# Designing a minibinder against Glutaredoxin 3

A phenylalanine on a loop of Glutaredoxin 3 marked one side of the binding site, beside a patch of hydrophobic strand and helix residues bordered by lysines and arginines. A 93-residue minibinder faced it with its first two helices. All structures were computer models, and every outcome was a prediction drawn from them rather than a measurement.

Target sequence: MRHFKIITQDDCKYCDRAKALIREMGDTFSEINLSTFTEEARGAFKKRYGTVPQVFLETVRIGGSDDLAAWYAT

Starting binder: DLFEAHLKFIKAIMREAKSYIEGLEWGADLAADYAREDGDDNMLFIAEQLRKRLNRAERRARRARRAGRRREEEEDDFDLEEEFEEILAELAA

In silico complex, binder last:
């Protein structure tokens, strides 16, 4: 059983997909939703990562929803 | 500018974390990711300092649970932004 960290926002289909996948695999996650952040903070995120979701496992960034699916397939 | 943008996001994430330990985990992991990607020694220092604080906090929480104290009481004594600013001050020194 693993514990992921995931950065999300409201109205995000890929975020919902990533969370559903983690639950389906029997793992857990902590979530931080950017929709309540200031525009400045969201802008800083966008500059580095571009999009949501961003999924982390410990110190390793897995990436987005498709990257998580690929990670599980290995 | 890029460094400053990363700091702003890390601070925002740590502020939104549900606990002191989780805030340190998020901050340390994000700072390490930024340092690795950009080769930024200052961000690496921040990541290392956040990791050290995380390890101390986890040890204290484990000891408190064995002693019957609740983790929440321990976490109420800490201020994540104050910790972060202390790290920044050390970096500037």
């Amino acid at each position: 059983m693993r514990h992921f960290k995931i950065i999300t926002q409201d109205d995000c289909k890929y975020c919902d997909r990533a969370k559903a996948l983690i639950r389906e695999m029997g793992d857990t996650f902590s979530e931080i939703n950017l929709s309540t952040f200031t525009e400045e903070a969201r802008g800083a995120f966008k500059k580095r990562y571009g999009t949501v979701p961003q999924v982390f496992l410990e110190t390793v960034r897995i990436g987005g929803s498709d990257d998580l699916a690929a990670w599980y397939a290995t | 500018d890029l460094f400053e943008a990363h700091l702003k996001f890390i601070k925002a994430i740590m502020r939104e974390a549900k606990s002191y330990i989780e805030g340190l985990e998020w901050g340390a992991d994000l700072a390490a990711d930024y340092a690795r990607e950009d080769g930024d020694d200052n961000m690496l220092f921040i990541a290392e300092q956040l990791r050290k604080r995380l390890n101390r906090a986890e040890r204290r929480a484990r000891r408190a649970r064995r002693a019957g104290r609740r983790r929440e009481e321990e976490e109420d004594d800490f201020d994540l932004e104050e910790e972060f600013e202390e790290i920044l001050a050390e970096l500037a020194a």

Mutations were always on the binder. Each trial was compared with the reference, the best design up to that point.

## The target's helical face

Trial 1, Y34F with E37A, was predicted to weaken binding greatly. Y34 had rested against target R48 and Y49, and E37 had formed a salt bridge with R48. The variant could not be placed reliably on the target, so the roles of the lost hydroxyl and lost charge stayed unresolved.

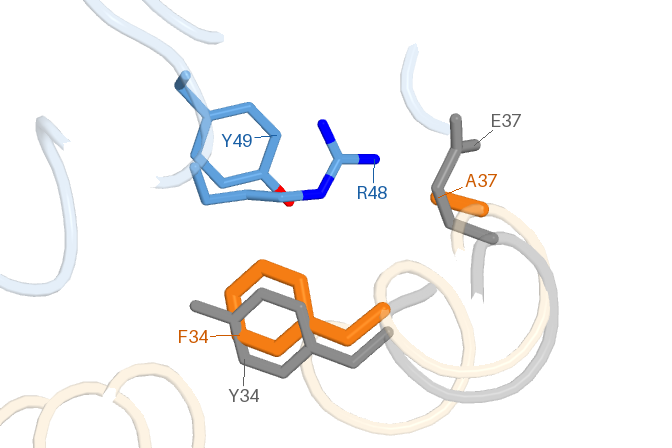
Y34F and E37A near target R48 and Y49, with old side chains gray, new ones orange and target residues blue. Here and below, any dashes link polar atoms that lie close in one sampled model; the discussion ignores those that don't recur across predictions.

Trial 2, A5D with K8I, had a large positive predicted effect. A5 had only grazed target A44 and K47, whereas D5 lay against both and formed a salt bridge with K47. I8 gave up the lysine's bridge to target E40 but packed against E40 and A44. Charge pairing and nonpolar cover may both have contributed, and the pair entered the reference.

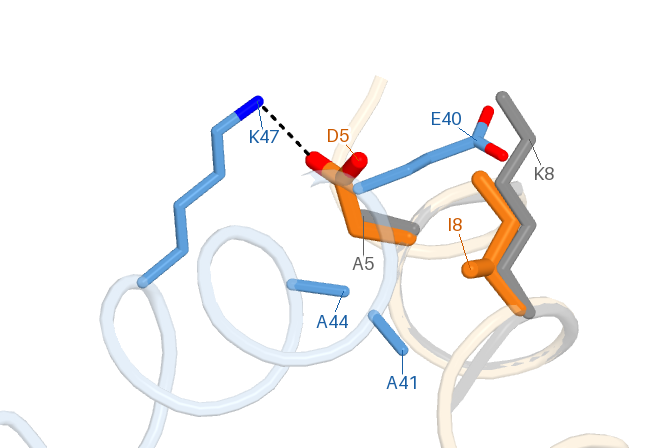
K8I and A5D with target E40, A41, A44 and K47.

Trial 3 combined H6N, E22D, L30I and Y34I and was expected to help. The mutated residues actually touched less: N6 only brushed target R48, D22 had no lasting contact, and I30 and I34 lost target Y49 while keeping F56 and R48, respectively. Elsewhere, binder F9 gained Y49, E16 hydrogen-bonded to target T36, and E25 settled against target K5. The benefit may have been indirect. All four were carried forward.

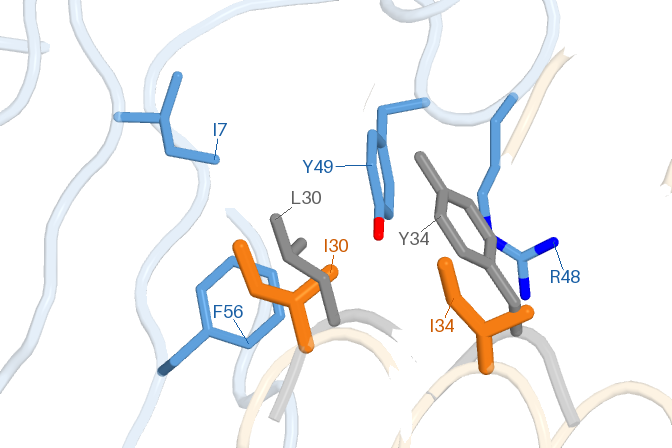
L30I and Y34I with target I7, R48, Y49 and F56.

## Around the target's loop phenylalanine

For L2M, A12N, E16L and I30V in trial 4, the predicted effect was strongly negative. Position 2 stayed off the interface, and N12 put a polar amide against target F37 and A41. L16 touched target I32 and F37 but could not hydrogen-bond to T36, while the shorter V30 left target F56. The whole binder shifted, obscuring any single cause.

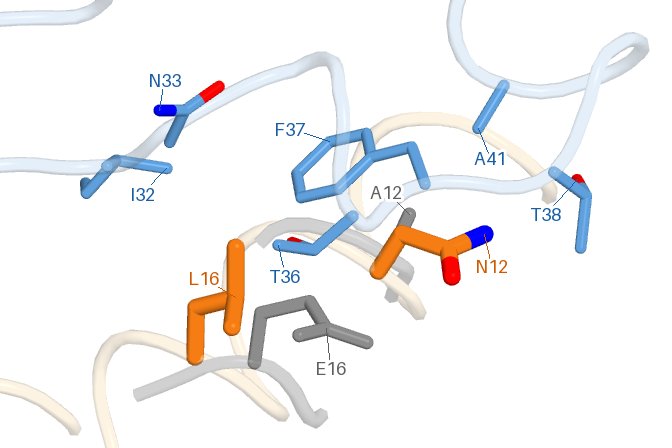
E16L and A12N with target I32, N33, T36, F37, T38 and A41.

Trial 5, N6F with F9L, left predicted binding essentially unchanged. F6 made fuller contact with target R48. L9 kept target F45 and Y49 and exchanged I7 for A44, suggesting that an aliphatic side chain could serve here, at least alongside F6. The reference stood.

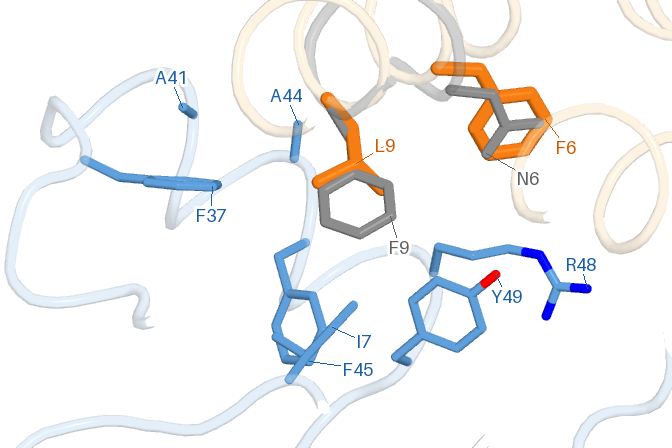
F9L and N6F with target I7, F37, A41, A44, F45, R48 and Y49.

In trial 6, D5A, I13F, E16Y and R36M were expected to hurt badly. F13 extended to target L34 and F45, and Y16 hydrogen-bonded to the backbone of target T36. However, A5 lost the bridge to target K47, M36 lost the hydrogen bonds to target T59, and binder F9 left target I7. The added aromatic bulk may have displaced more useful packing.

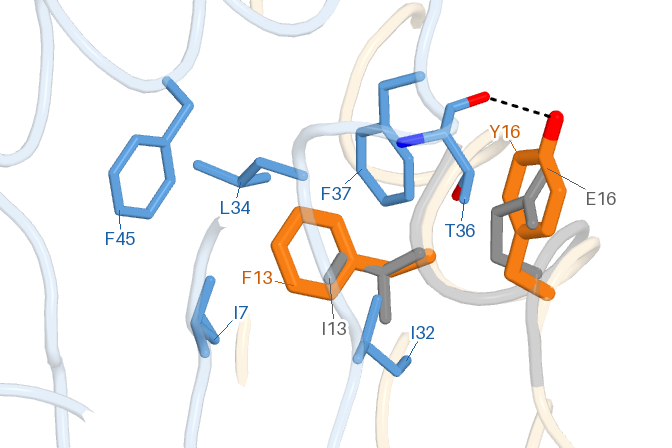
I13F and E16Y with target I7, I32, L34, T36, F37 and F45.

## The second helix and the target's arginines

I30F and D33L, in trial 7, were predicted to weaken binding. F30 reached target I7 as well as F56. L33 spread over target F56, T59, V60 and R61 but lacked the aspartate's hydrogen bond to the R61 backbone. Binder F9, I13 and W26 each lost contact with part of the target, possibly through crowding.

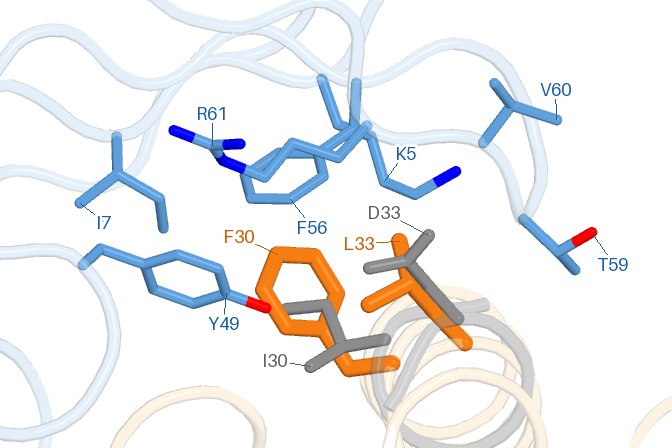
D33L and I30F with target K5, I7, Y49, F56, T59, V60 and R61.

Trial 8 paired R36V with D38E, and the predicted effect was negative. Valine could not replace the arginine's hydrogen bonds to target T59. The longer E38 kept the salt bridge to target R48 and added packing, while binder D33 lost its packing against target R61.

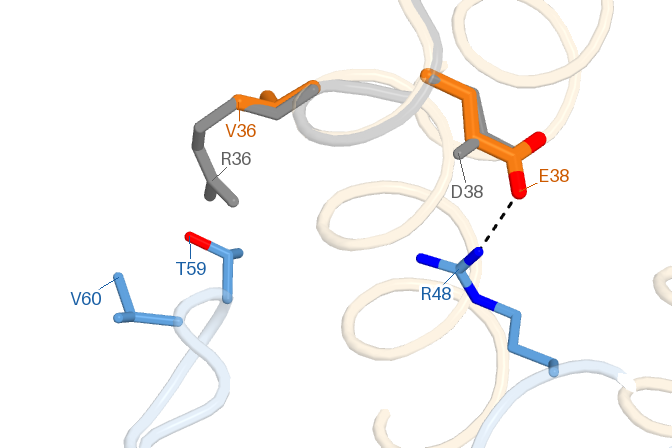
D38E and R36V with target R48, T59 and V60.

Trial 9, F9Q with D38Y, was predicted to weaken binding sharply. F9 had sat among target I7, F45 and Y49, and D38 had paired with target R48. No dependable binding arrangement emerged. A polar amide in a hydrophobic cluster and the loss of a charge pair were both plausible causes.

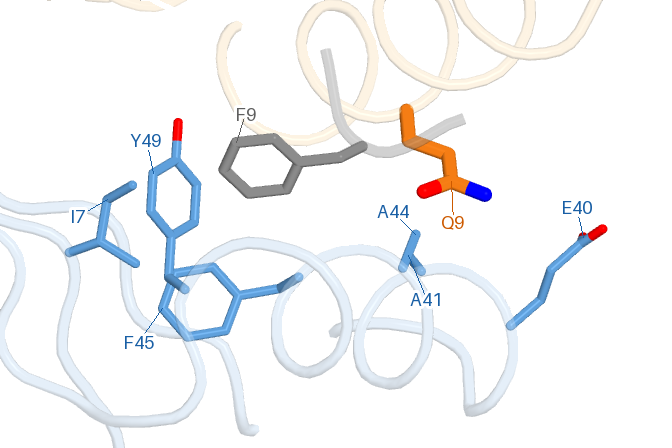
F9Q, with the variant laid onto the reference's pose, beside target I7, E40, A41, A44, F45 and Y49.

With L2W and I34S, trial 10 was expected to hurt considerably. W2 barely reached target K47 and R48. S34 replaced packing against R48 with a hydrogen bond, and binder E37 lost its bridge to target R61. Arginine's long side chain offers surface for packing, which serine was probably too small to cover.

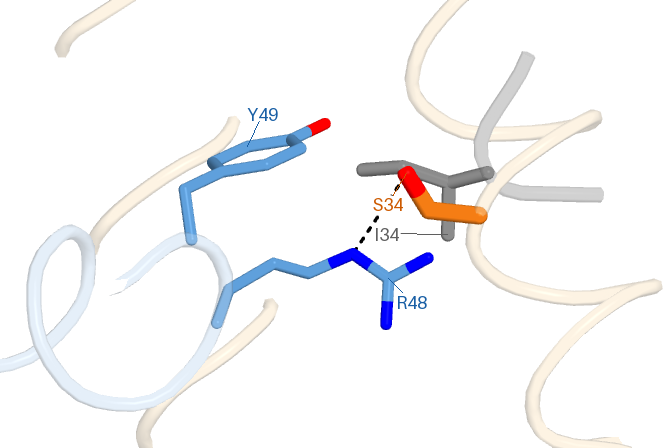
I34S with target R48 and Y49.

Trial 11, D5A with E37S, had a negative predicted effect. A5 touched target A44 but could not pair with K47. E37 had bridged target R48 and R61, whereas S37 only hydrogen-bonded to R48. Both mutations removed acids facing basic residues, a likely reason for the decline.

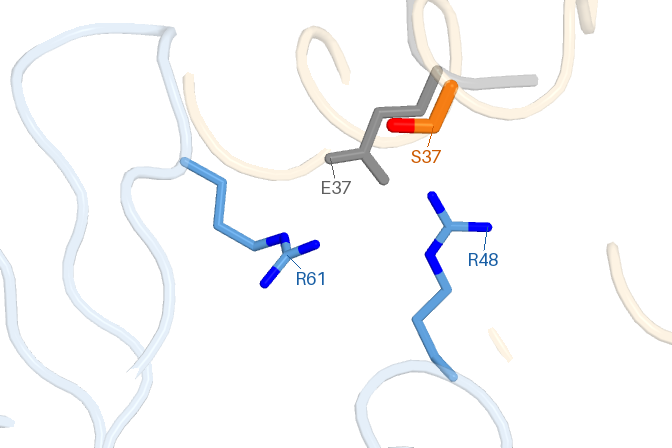
E37S with target R48 and R61.

A32V and R36N in trial 12 made no appreciable difference to predicted binding and were not kept. V32 rested on target T59 as alanine had, while N36 lost the hydrogen bonds to it. Those bonds were apparently dispensable, unless the valine compensated.

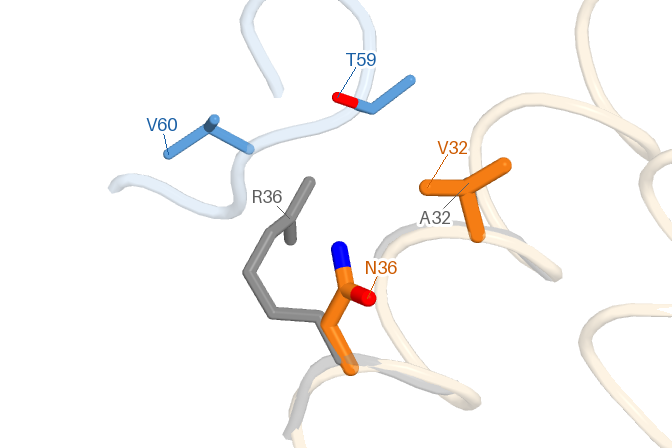
R36N and A32V with target T59 and V60.

Trial 13, R36M with E37D, was expected to hurt. M36 had no stable partner, and the shorter D37 bridged target R48 but no longer R61. Binder D33 also lost R61. Given trial 12, releasing that target arginine seemed a likelier cause than losing the bonds to T59.

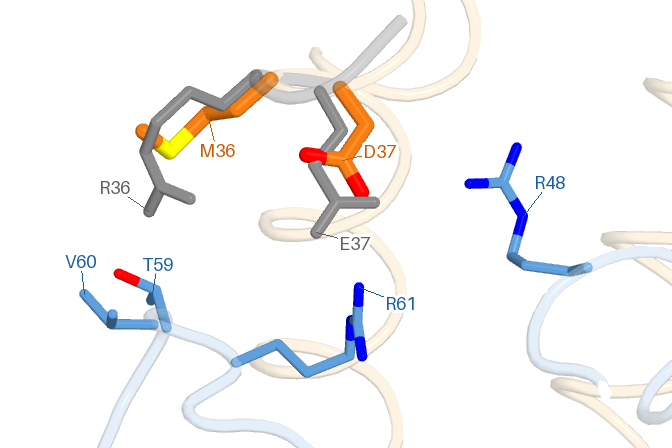
E37D and R36M with target R48, T59, V60 and R61.

## The target's strands and their rim

The predicted effect of E25A and I30W in trial 14 was strongly negative. A25 lost the salt bridge and packing with target K5. W30 kept target F56 and hydrogen-bonded to Y49, but binder W26 came away from target I6, I7 and E31. As in trial 7, a large ring at position 30 may have crowded its neighbors.

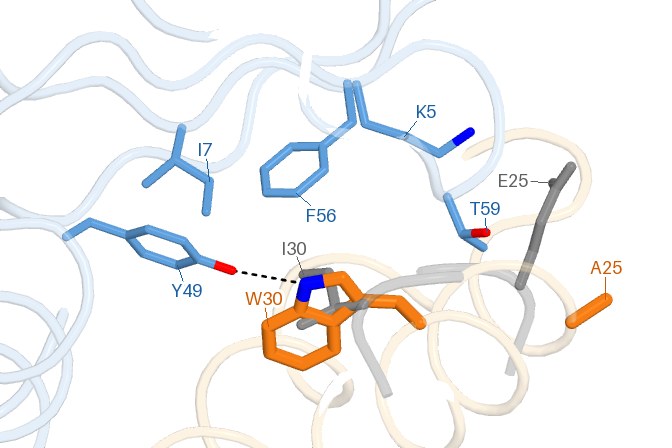
I30W and E25A with target K5, I7, Y49, F56 and T59.

Trial 15, I13L with D33N, was predicted to strengthen binding. L13 kept target I7 and I32 while releasing F37. N33 moved its backbone hydrogen bond from target R61 to T59 and packed against F56 and T59. A neutral amide may have suited this partly hydrophobic spot, though neither mutation was tested alone. This variant became the reference.

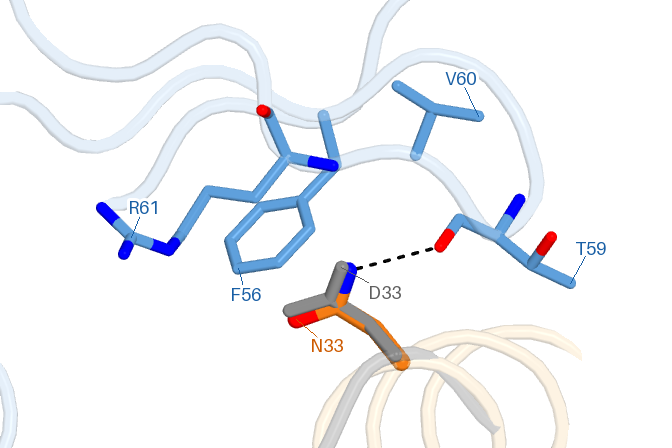
D33N with target F56, T59, V60 and R61.

L13I and E25R, in trial 16, were expected to hurt. I13 regained target F37 but left the strand residues I7 and I32. R25 lost contact with target K5, plausibly because one positive charge now faced another.

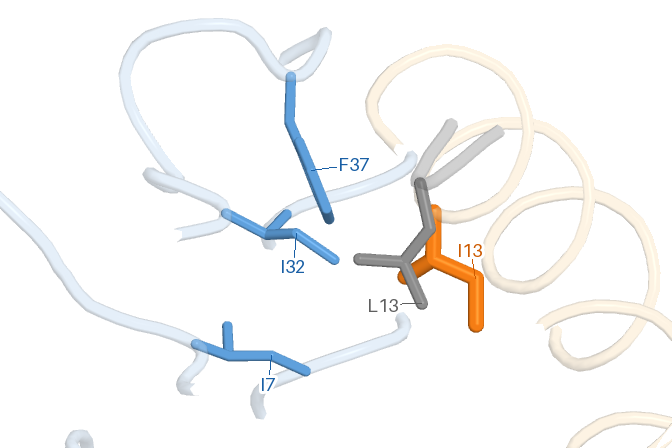
L13I with target I7, I32 and F37.

Trial 17, N6H with D29V, was about neutral for predicted binding. H6 packed against target R48 and hydrogen-bonded to it. V29 touched target K5 but gave up the salt bridge with it and the contact with target E58. Gains and losses may have cancelled, and the reference was retained.

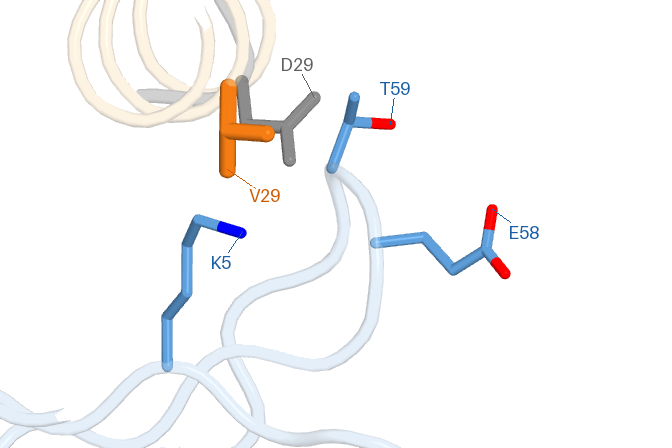
D29V with target K5, E58 and T59.

In trial 18, D5E, E25D, I30V and R51K were predicted to weaken binding. E5 still bridged target K47, V30 touched target F56 and T59, and position 51, on the third helix, remained off the interface. The clearest loss was at D25, which kept the negative charge but seemed too short to reach target K5.

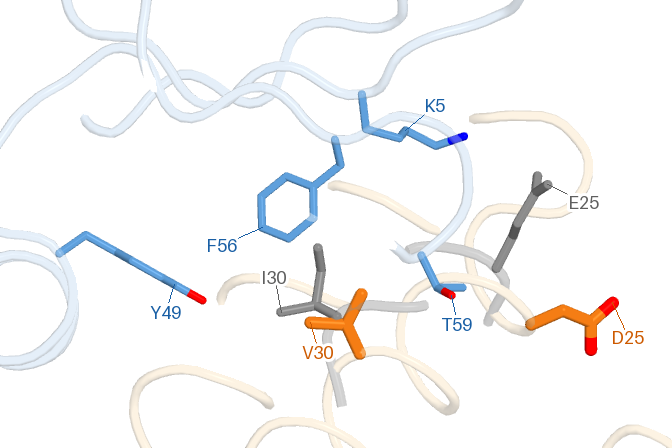
I30V and E25D with target K5, Y49, F56 and T59.

Trial 19, E25R with I34S, had a large negative predicted effect. R25 again had no hold on target K5, S34 only skimmed target R48 and Y49, and binder N33 lost its hydrogen bond to target T59. Both mutations had appeared in earlier unfavorable combinations, but their separate costs remained unknown.

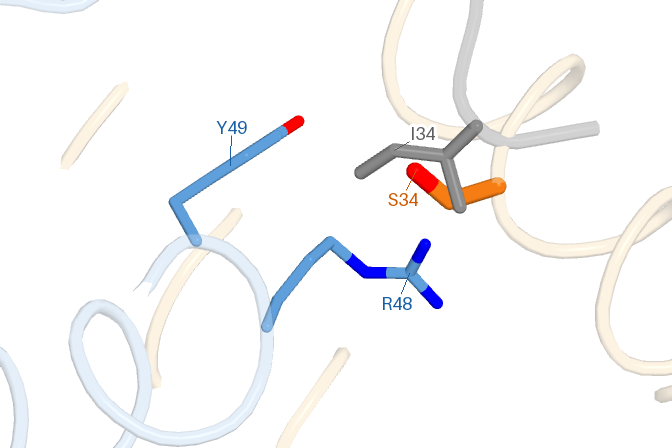
I34S with target R48 and Y49.

## The overall interface

The best design was that of trial 15, carrying A5D, H6N, K8I, I13L, E22D, L30I, D33N and Y34I. Its modelled interface was confident, and it was predicted to bind far more strongly than the starting binder.

Final binder: DLFEDNLIFIKALMREAKSYIDGLEWGADIAANIAREDGDDNMLFIAEQLRKRLNRAERRARRARRAGRRREEEEDDFDLEEEFEEILAELAA

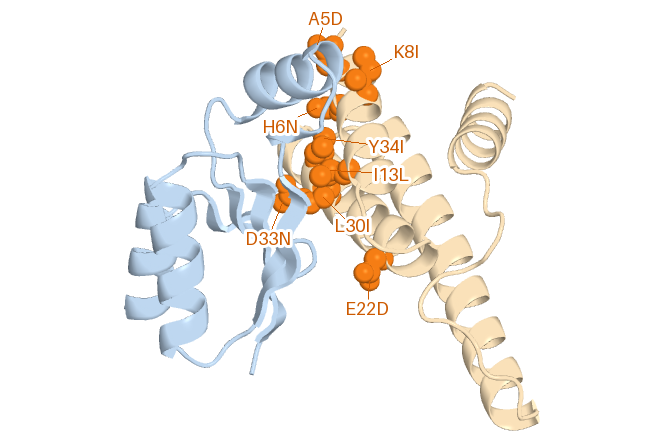
The final complex, with the target pale blue, the binder pale orange and side chains that differ from the start as orange spheres.

The predictions favored a closely fitted hydrophobic center. Binder F9 sat among target I7, F37, F45 and Y49, while L13 and W26 covered target I7 and I32. Medium-sized aliphatic side chains suited binder position 8 against target A44, position 30 against F56, and position 34 against R48.

At the rim, they favored acids of sufficient reach: binder D5 for target K47, E25 for K5, E37 for R48 and R61, and D38 for R48. Hydrogen bonds from binder E16 to target T36 and from N33 to the T59 backbone completed the interface. Binder positions 6, 29, 32 and 36 appeared more tolerant.

Because mutations always came in groups, the warnings were inferences too. The predictions argued against aromatic bulk at binder positions 13 and 30, glutamine at 9, serine at 34, and shortening or removing the glutamates at 25 and 37.